Minibinder mutations against CutA

A tryptophan on a beta strand is the most distinctive residue of this site on CutA, a divalent-cation tolerance protein from Pseudomonadota. Around it lie tyrosines, glutamates and a loop leading out of a helix. A 91-residue minibinder meets this surface with its N-terminal loop and fourth helix.

The target sequence is: MGYFHLKSKPIVVLTTCANTGEADEIAITLVEKKLAACVNRVDGLMSTYKWNSKIQQEHEILLIIKTTNKNFEELKKTIQDRTSYALPEIIALPIYKGSAKYIKWLYESLEDGY

The starting binder sequence is: DPNAGTVSPHRPVTPKAIISILGKYDDDAVELAALLAKLLAAHKKGIKDVALIERLSRLIKKAKRAVKDTNDFEAHLVVQYLENKLRALRQ

Modelled complex:
């Protein structure tokens, strides 16, 4: 292990919300705290899953969150503090490739500095 | 709503779910659910009642102790949810 710092990695975090008000509050908070460079809100999600031996279908709102792995734990806590869900979906996917200028903007958006 | 008494990864927690799940272990579950609903509504209006938030904290601690040694997954989820809401209310 050398004397250089490990670079954070860009990730996408997926989470779902009960309604548009909840989704917008979370999205705005994450961007304001510089925990996300961008959050896409996608309406019209129908989730199908099994719970207590019954198939359930629920309308939800999807958030696609662009950030870095360095921010994941604080981002997760921020969502947990604001969600109406007891077990919210919060999963991270690596950004395998991105255009260089976009990835540069992503990192710059998350750096501390007024 | 036939699922109002449960929690799942894709539904909001309701007062009925808190009462149904925690009521098996904690005789203050109704008061806890009612106080949480009151404080969350006040929080949306920008109103912060420190005394009631501290009362909620004590009720959550009691519930957590009552659930601690159980194998009830839903009860543990409800306690975690309550702790997350308390943290949010204190911000």

Every structure and every effect on binding described here comes from a model's prediction, and none is measured. Each mutant is built on and compared with the working design, the best so far, which at first is the starting binder. Mutations always refer to the binder.

Y81I sends computed binding sharply down. The tyrosine, on the fourth helix, rests against the target's S84, Y85 and A86, and isoleucine still reaches the same residues. Nearby, binder K85 loses its hydrogen bond to the backbone of target D81. A short, branched side chain probably fills this space less well than a broad ring does.

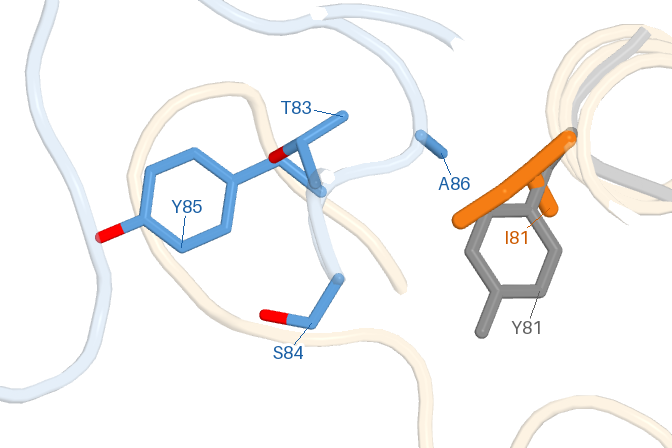
Y81I beside target T83, S84, Y85 and A86, with the old side chain in gray, the new one in orange and target residues in blue. Here and below, any dashes link polar atoms that lie close in one sampled model; some don't hold up in repeat predictions, and the text doesn't count them.

With S8M, computed binding stays about level, and the mutation is not kept. This loop serine donates or accepts a hydrogen bond at target Y49 and touches both Y49 and W51. Methionine gives up the bond, keeps both ring contacts and extends to target Q56. Binder V7 also loses its backbone hydrogen bond to target W51, and binder R11 its packing against target E58. The added surface may roughly repay these losses.

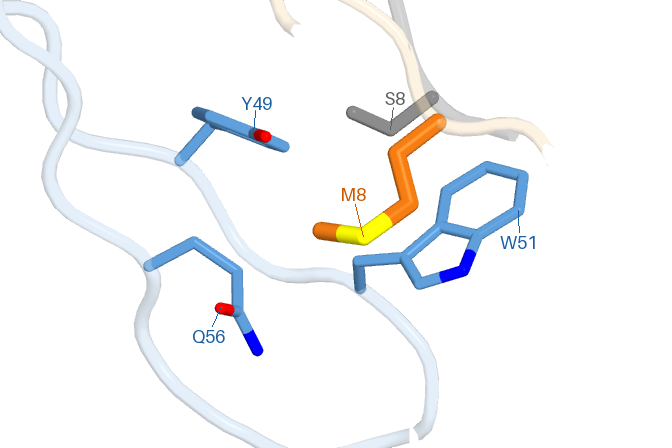
S8M with target Y49, W51 and Q56.

Pairing P9M with H10W brings computed binding down. Methionine lies against target W51 and L87, as the proline does. Tryptophan touches target Y49 and W51 but lacks the histidine's hydrogen bond to target E60, and binder S8 loses its hold on Y49. Either the lost polar bonds or the loss of proline's stiffness could be responsible.

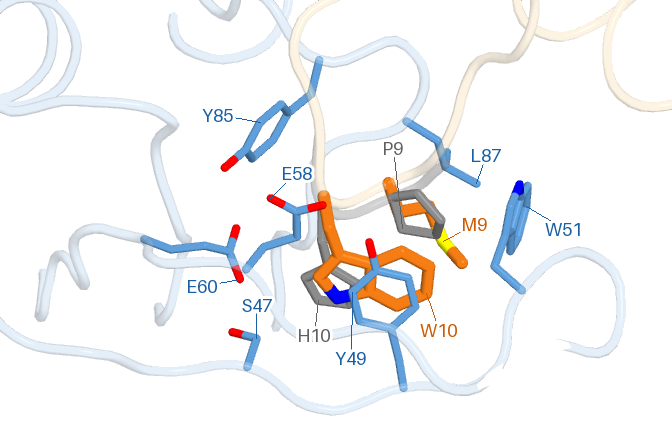
P9M and H10W among target S47, Y49, W51, E58, E60, Y85 and L87.

For R11K with V13Y, computed binding falls steeply, and the model cannot place the binder with confidence. In the working design, R11 forms a salt bridge with target E58, while V13 makes a backbone-to-backbone hydrogen bond with target S84 and touches A86. Lysine keeps the charge, and tyrosine adds bulk where the chains run close together. Crowding is plausible, but the two effects cannot be separated.

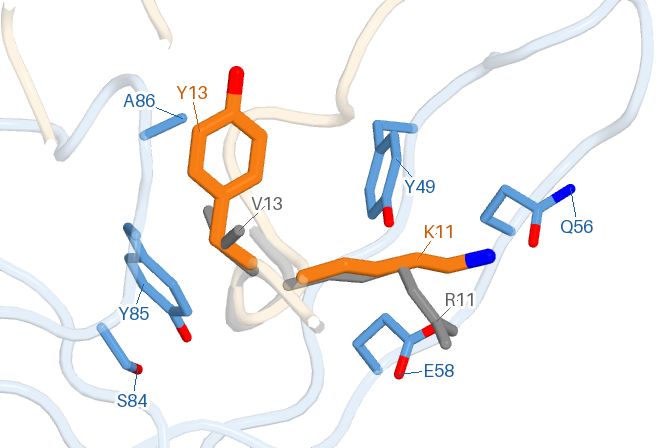
R11K and V13Y near target Y49, Q56, E58, S84, Y85 and A86.

E74Q and Y81R together take computed binding far down, with no reliable bound arrangement. Both sit on the fourth helix, where E74 leans on target W51 and Y81 covers the target loop from S84 to A86. Trading that ring for a flexible, charged chain may hurt, as the Y81I result would suggest, though E74Q could contribute too.

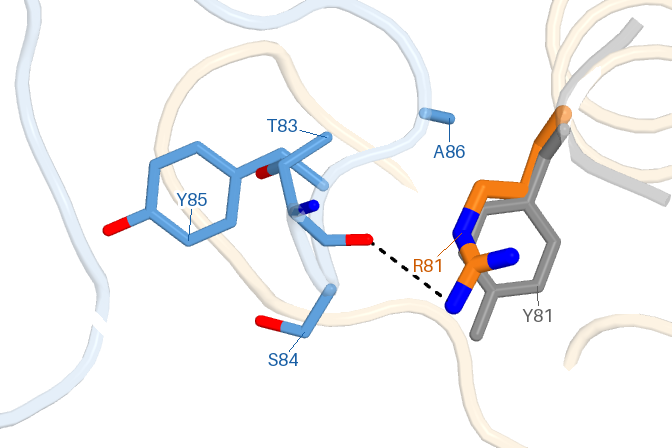
Y81R beside target T83, S84, Y85 and A86.

P9I lowers computed binding. Isoleucine keeps the proline's contacts with target W51 and L87. Elsewhere, binder R11 and E74 gain hydrogen bonds to target Q56 and N52, and binder L77 reaches W51, while binder V7 leaves target A86 and binder Y81 leaves target Y85. This exchange does not clearly explain the drop. Proline restricts its own backbone, so it may help by holding the loop in shape.

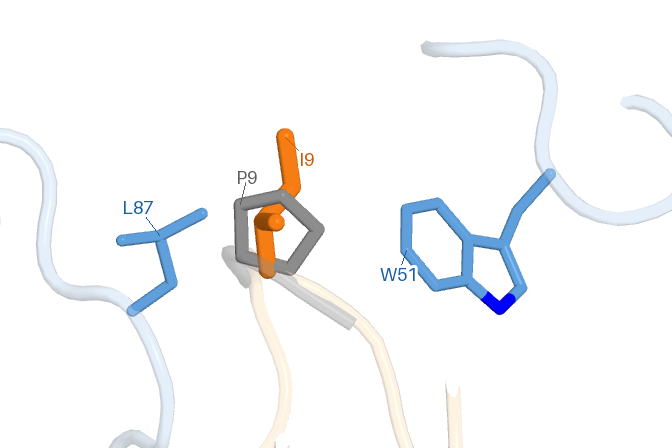
P9I against target W51 and L87.

Computed binding goes down when S8L is combined with L77Q. Leucine at position 8 touches target W51 and Q56 but loses Y49 altogether, and binder V7 loses its backbone bond to W51. On the helix, L77 makes a hydrophobic contact with target L87, whereas the polar glutamine only grazes A86 and L87. Both losses may matter, and a new hydrogen bond from binder Q91 to target R82 apparently does not offset them.

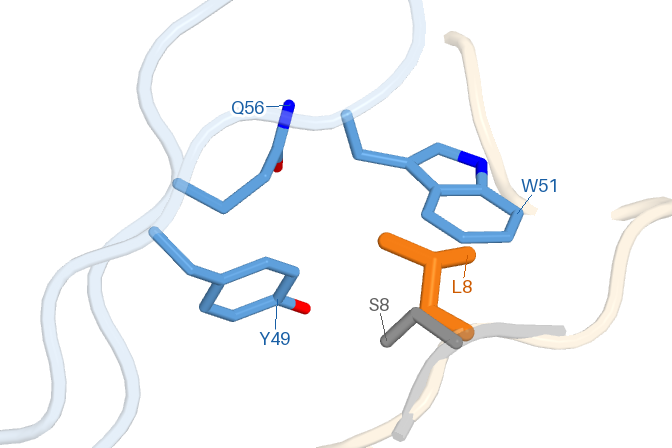
S8L with target Y49, W51 and Q56.

The mutant carrying R11S and V13W shows a large drop in computed binding and has no trustworthy placement on the target. Serine cannot form the arginine's salt bridge with target E58, and tryptophan is far larger than the valine beside target S84 and A86. This resembles the earlier mutant at these positions and again leaves open which change matters more.

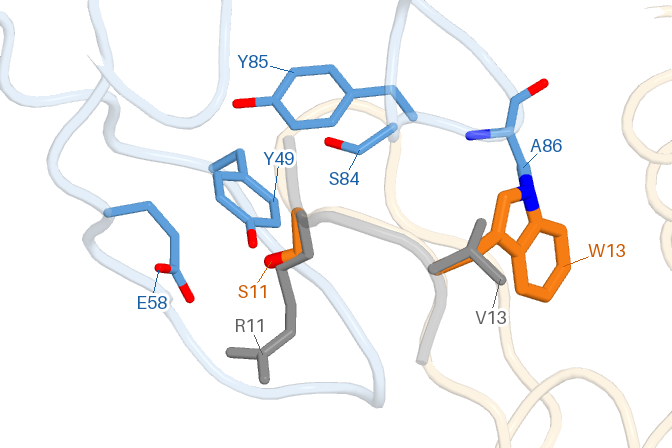
R11S and V13W near target Y49, E58, S84, Y85 and A86.

With N3L and K85L, computed binding goes down. Near the binder's N-terminus, leucine replaces a hydrogen bond to target Q56 with simple contact. On the helix, K85 donates hydrogen bonds to the backbone of target D81 and T83, which leucine scarcely reaches. Each mutation removes a polar group from a polar partner, so either could be costly.

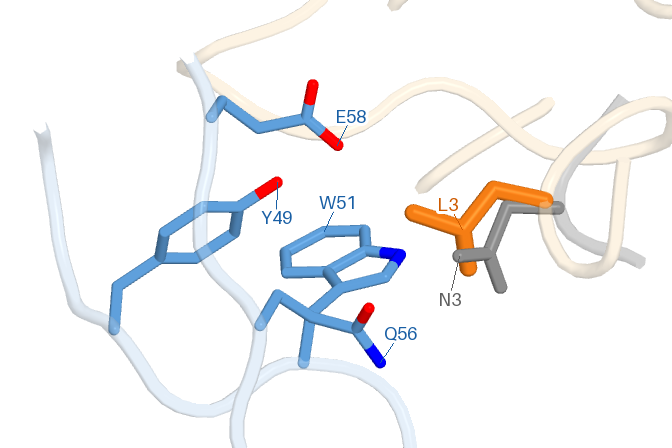
N3L near target Y49, W51, Q56 and E58.

P12A leaves computed binding essentially unchanged and is not carried forward. This loop proline sits against target A18, S84 and Y85, and the smaller alanine only brushes them. Those side-chain contacts therefore seem to contribute little.

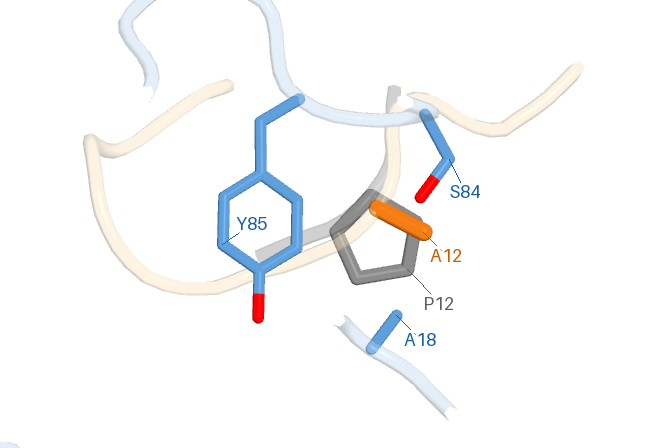
P12A beside target A18, S84 and Y85.

Putting S8M together with K85I moves computed binding down. Methionine again exchanges the hydrogen bond to target Y49 for contact with Q56. Isoleucine cannot make the lysine's bonds to the backbone of target D81 and T83, and hardly meets either residue. Since S8M alone is about neutral, K85I is the likelier cause.

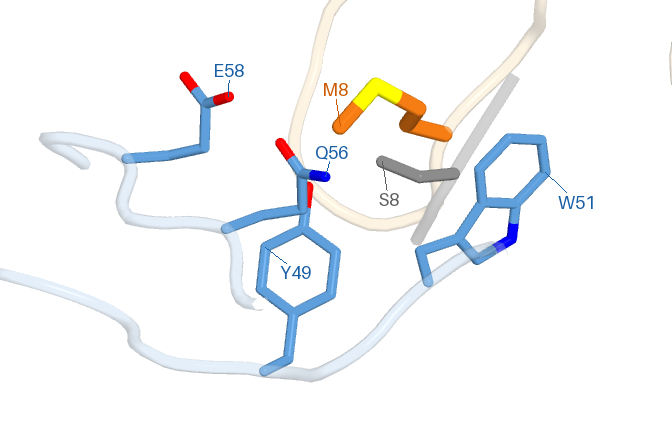
S8M with target Y49, W51, Q56 and E58.

V13F with N84K drives computed binding far down and leaves the binder's position uncertain. The original valine lies against target A86, and the asparagine, on the helix, against target Q80. Every mutant with an aromatic residue at position 13 has now lost its placement, which suggests little room beside the backbone bond to target S84. Each also carries another mutation, however, so this remains an inference.

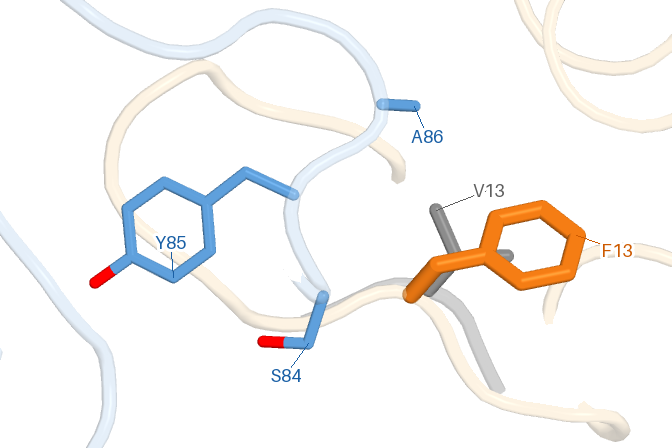
V13F beside target S84, Y85 and A86.

H10K raises computed binding, and this mutant becomes the working design. Histidine touches target Y49 and hydrogen-bonds to E60. Lysine lies along target S47, Y49, E58 and E60 and forms salt bridges with E60 and E89. A long, positively charged side chain appears to suit this acidic patch, enough to outweigh losing binder V7's backbone bond to target W51 and binder P12's contact with target Y85.

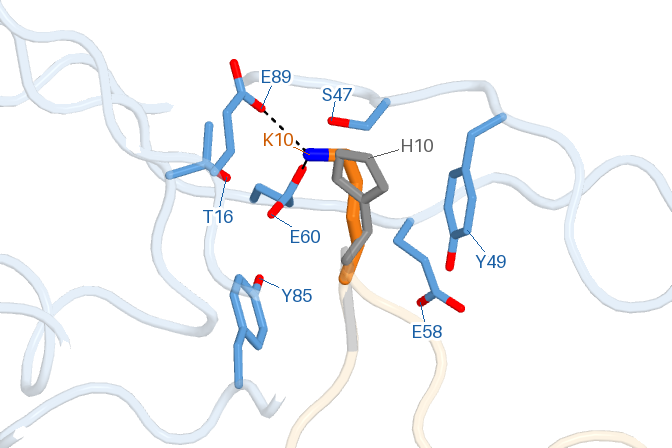
H10K among target T16, S47, Y49, E58, E60, Y85 and E89.

On this new background, K85V takes computed binding down. Valine has no lasting contact with the target, so the bonds to the backbone of target D81 and T83 disappear. Binder V7 regains its bond to target W51, but V7, P12 and E74 all lose packing. Backbone carbonyls at the end of a helix welcome a positive hydrogen-bond donor, which may explain why leucine, isoleucine and valine here all appear in poorer mutants.

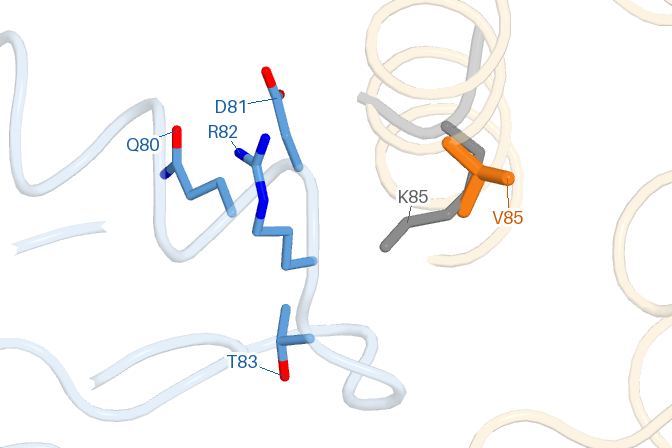
K85V near target Q80, D81, R82 and T83.

K10R together with Q91Y cuts computed binding sharply. Arginine keeps the salt bridges with target E60 and E89 and adds a hydrogen bond to T16, although it no longer lies against S47 or E58. At the binder's C-terminus, tyrosine loses the hydrogen bond that Q91 makes to target D81 in the working design and finds no stable partner. These contacts do not readily account for so large a fall, and neither mutation can be singled out.

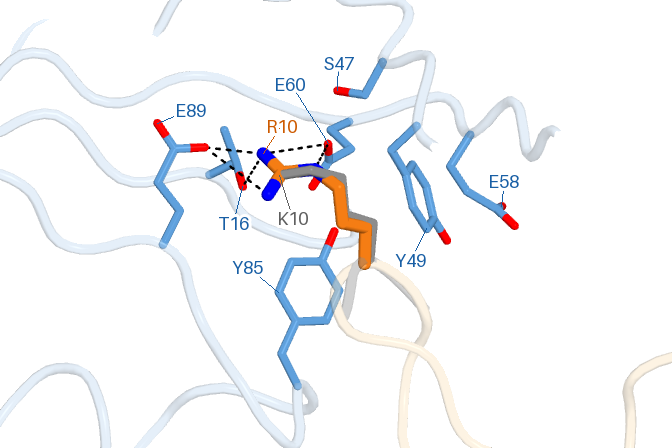
K10R among target T16, S47, Y49, E58, E60, Y85 and E89.

Computed binding holds roughly steady with R87H, so the working design keeps its arginine. On the helix, histidine replaces the salt bridge to target D81 with a hydrogen bond and rests against target K77. Binder V7 and E74 gain hydrogen bonds to target W51 and N52, and binder L77 reaches W51, while V7, P12 and E74 lose some packing. A full positive charge seems dispensable here, perhaps because the target presents a lysine close to its aspartate.

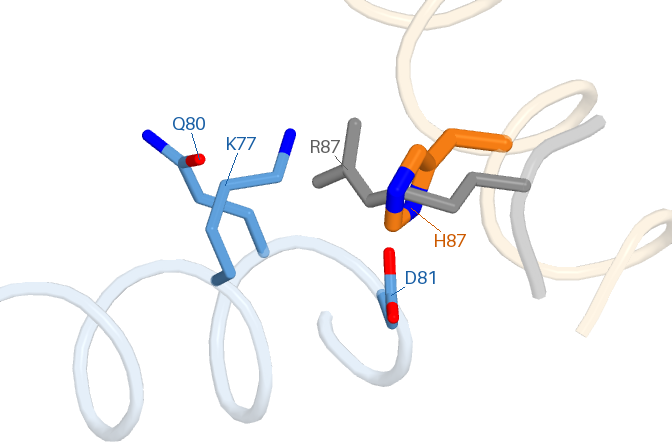
R87H with target K77, Q80 and D81.

P12T and N84Q send computed binding a long way down, and no dependable complex emerges. In the working design, P12 touches target A18 and S84, and N84 touches target Q80. Alanine is tolerated at position 12 in the starting binder, so losing proline alone is an unlikely explanation. Threonine's branching or glutamine's extra length might interfere, but no new contacts are available to tell.

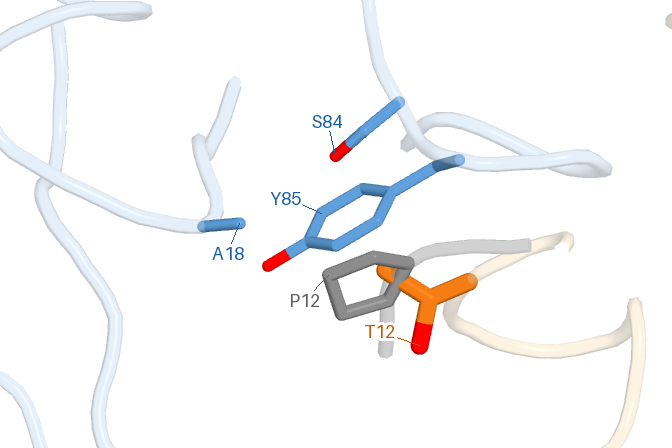
P12T near target A18, S84 and Y85, with the mutant laid onto the earlier design's pose.

When V7I accompanies R87H, computed binding goes up, and both mutations enter the working design. Position 7 gives up contact with target A86 and makes a backbone hydrogen bond to W51. H87 again touches target K77 and bonds to D81, while binder Q91 loses its bond to D81. Binder E74 now hydrogen-bonds to target W51 and N52, and binder L77 lies against W51. R87H alone is neutral, so the gain probably needs V7I, alone or in combination. Most of these contacts also appear with R87H alone, though E74's bond to W51 does not, so they explain the gain only partly.

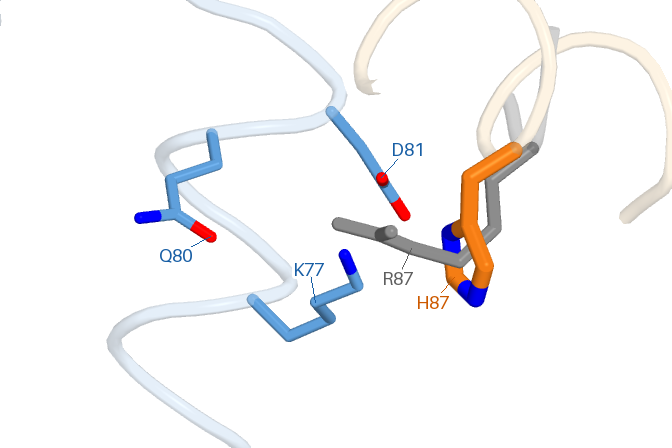
R87H with target K77, Q80 and D81.

The best design overall carries V7I, H10K and R87H. Its computed binding is far above that of the starting binder, and its interface is predicted with confidence.

The final binder sequence is: DPNAGTISPKRPVTPKAIISILGKYDDDAVELAALLAKLLAAHKKGIKDVALIERLSRLIKKAKRAVKDTNDFEAHLVVQYLENKLHALRQ

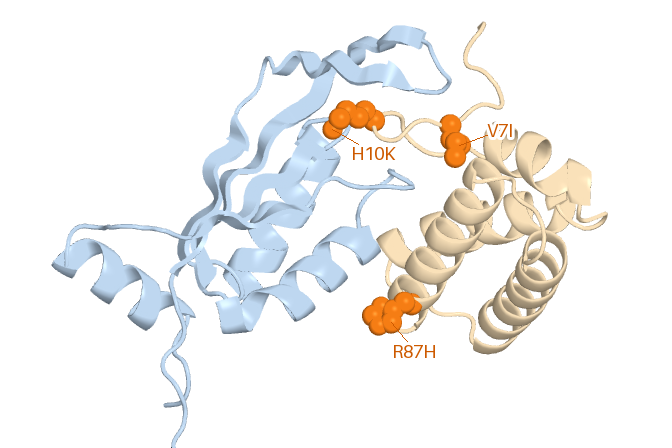
The whole final complex, with the target in pale blue, the binder in pale orange and side chains that differ from the start as orange spheres.

The predictions favor a binder that surrounds target W51 and serves the polar groups on either side. Around that tryptophan, the best design uses the backbone of I7, the packing of S8, P9, F73 and L77, and a hydrogen bond from E74. Proline is preferred at position 9, and a hydrophobic residue at 77 suits target L87. The acidic patch favors lysine at binder position 10, reaching target E60 and E89, with R11 paired to target E58. Along the target's S84 to A86 loop, the predictions favor a compact valine at binder position 13 and a tyrosine ring at 81. The end of the target helix calls for lysine at binder position 85 to bond with its backbone, while histidine or arginine at 87 can serve target D81.

The changes to avoid are aliphatic residues at binder position 85 and isoleucine at 9 or 81. Aromatic residues at 13 and replacements at 11 or 84 also look risky, although they appear only in paired mutations. Methionine at 8 and alanine at 12 are each tolerated without a predicted gain.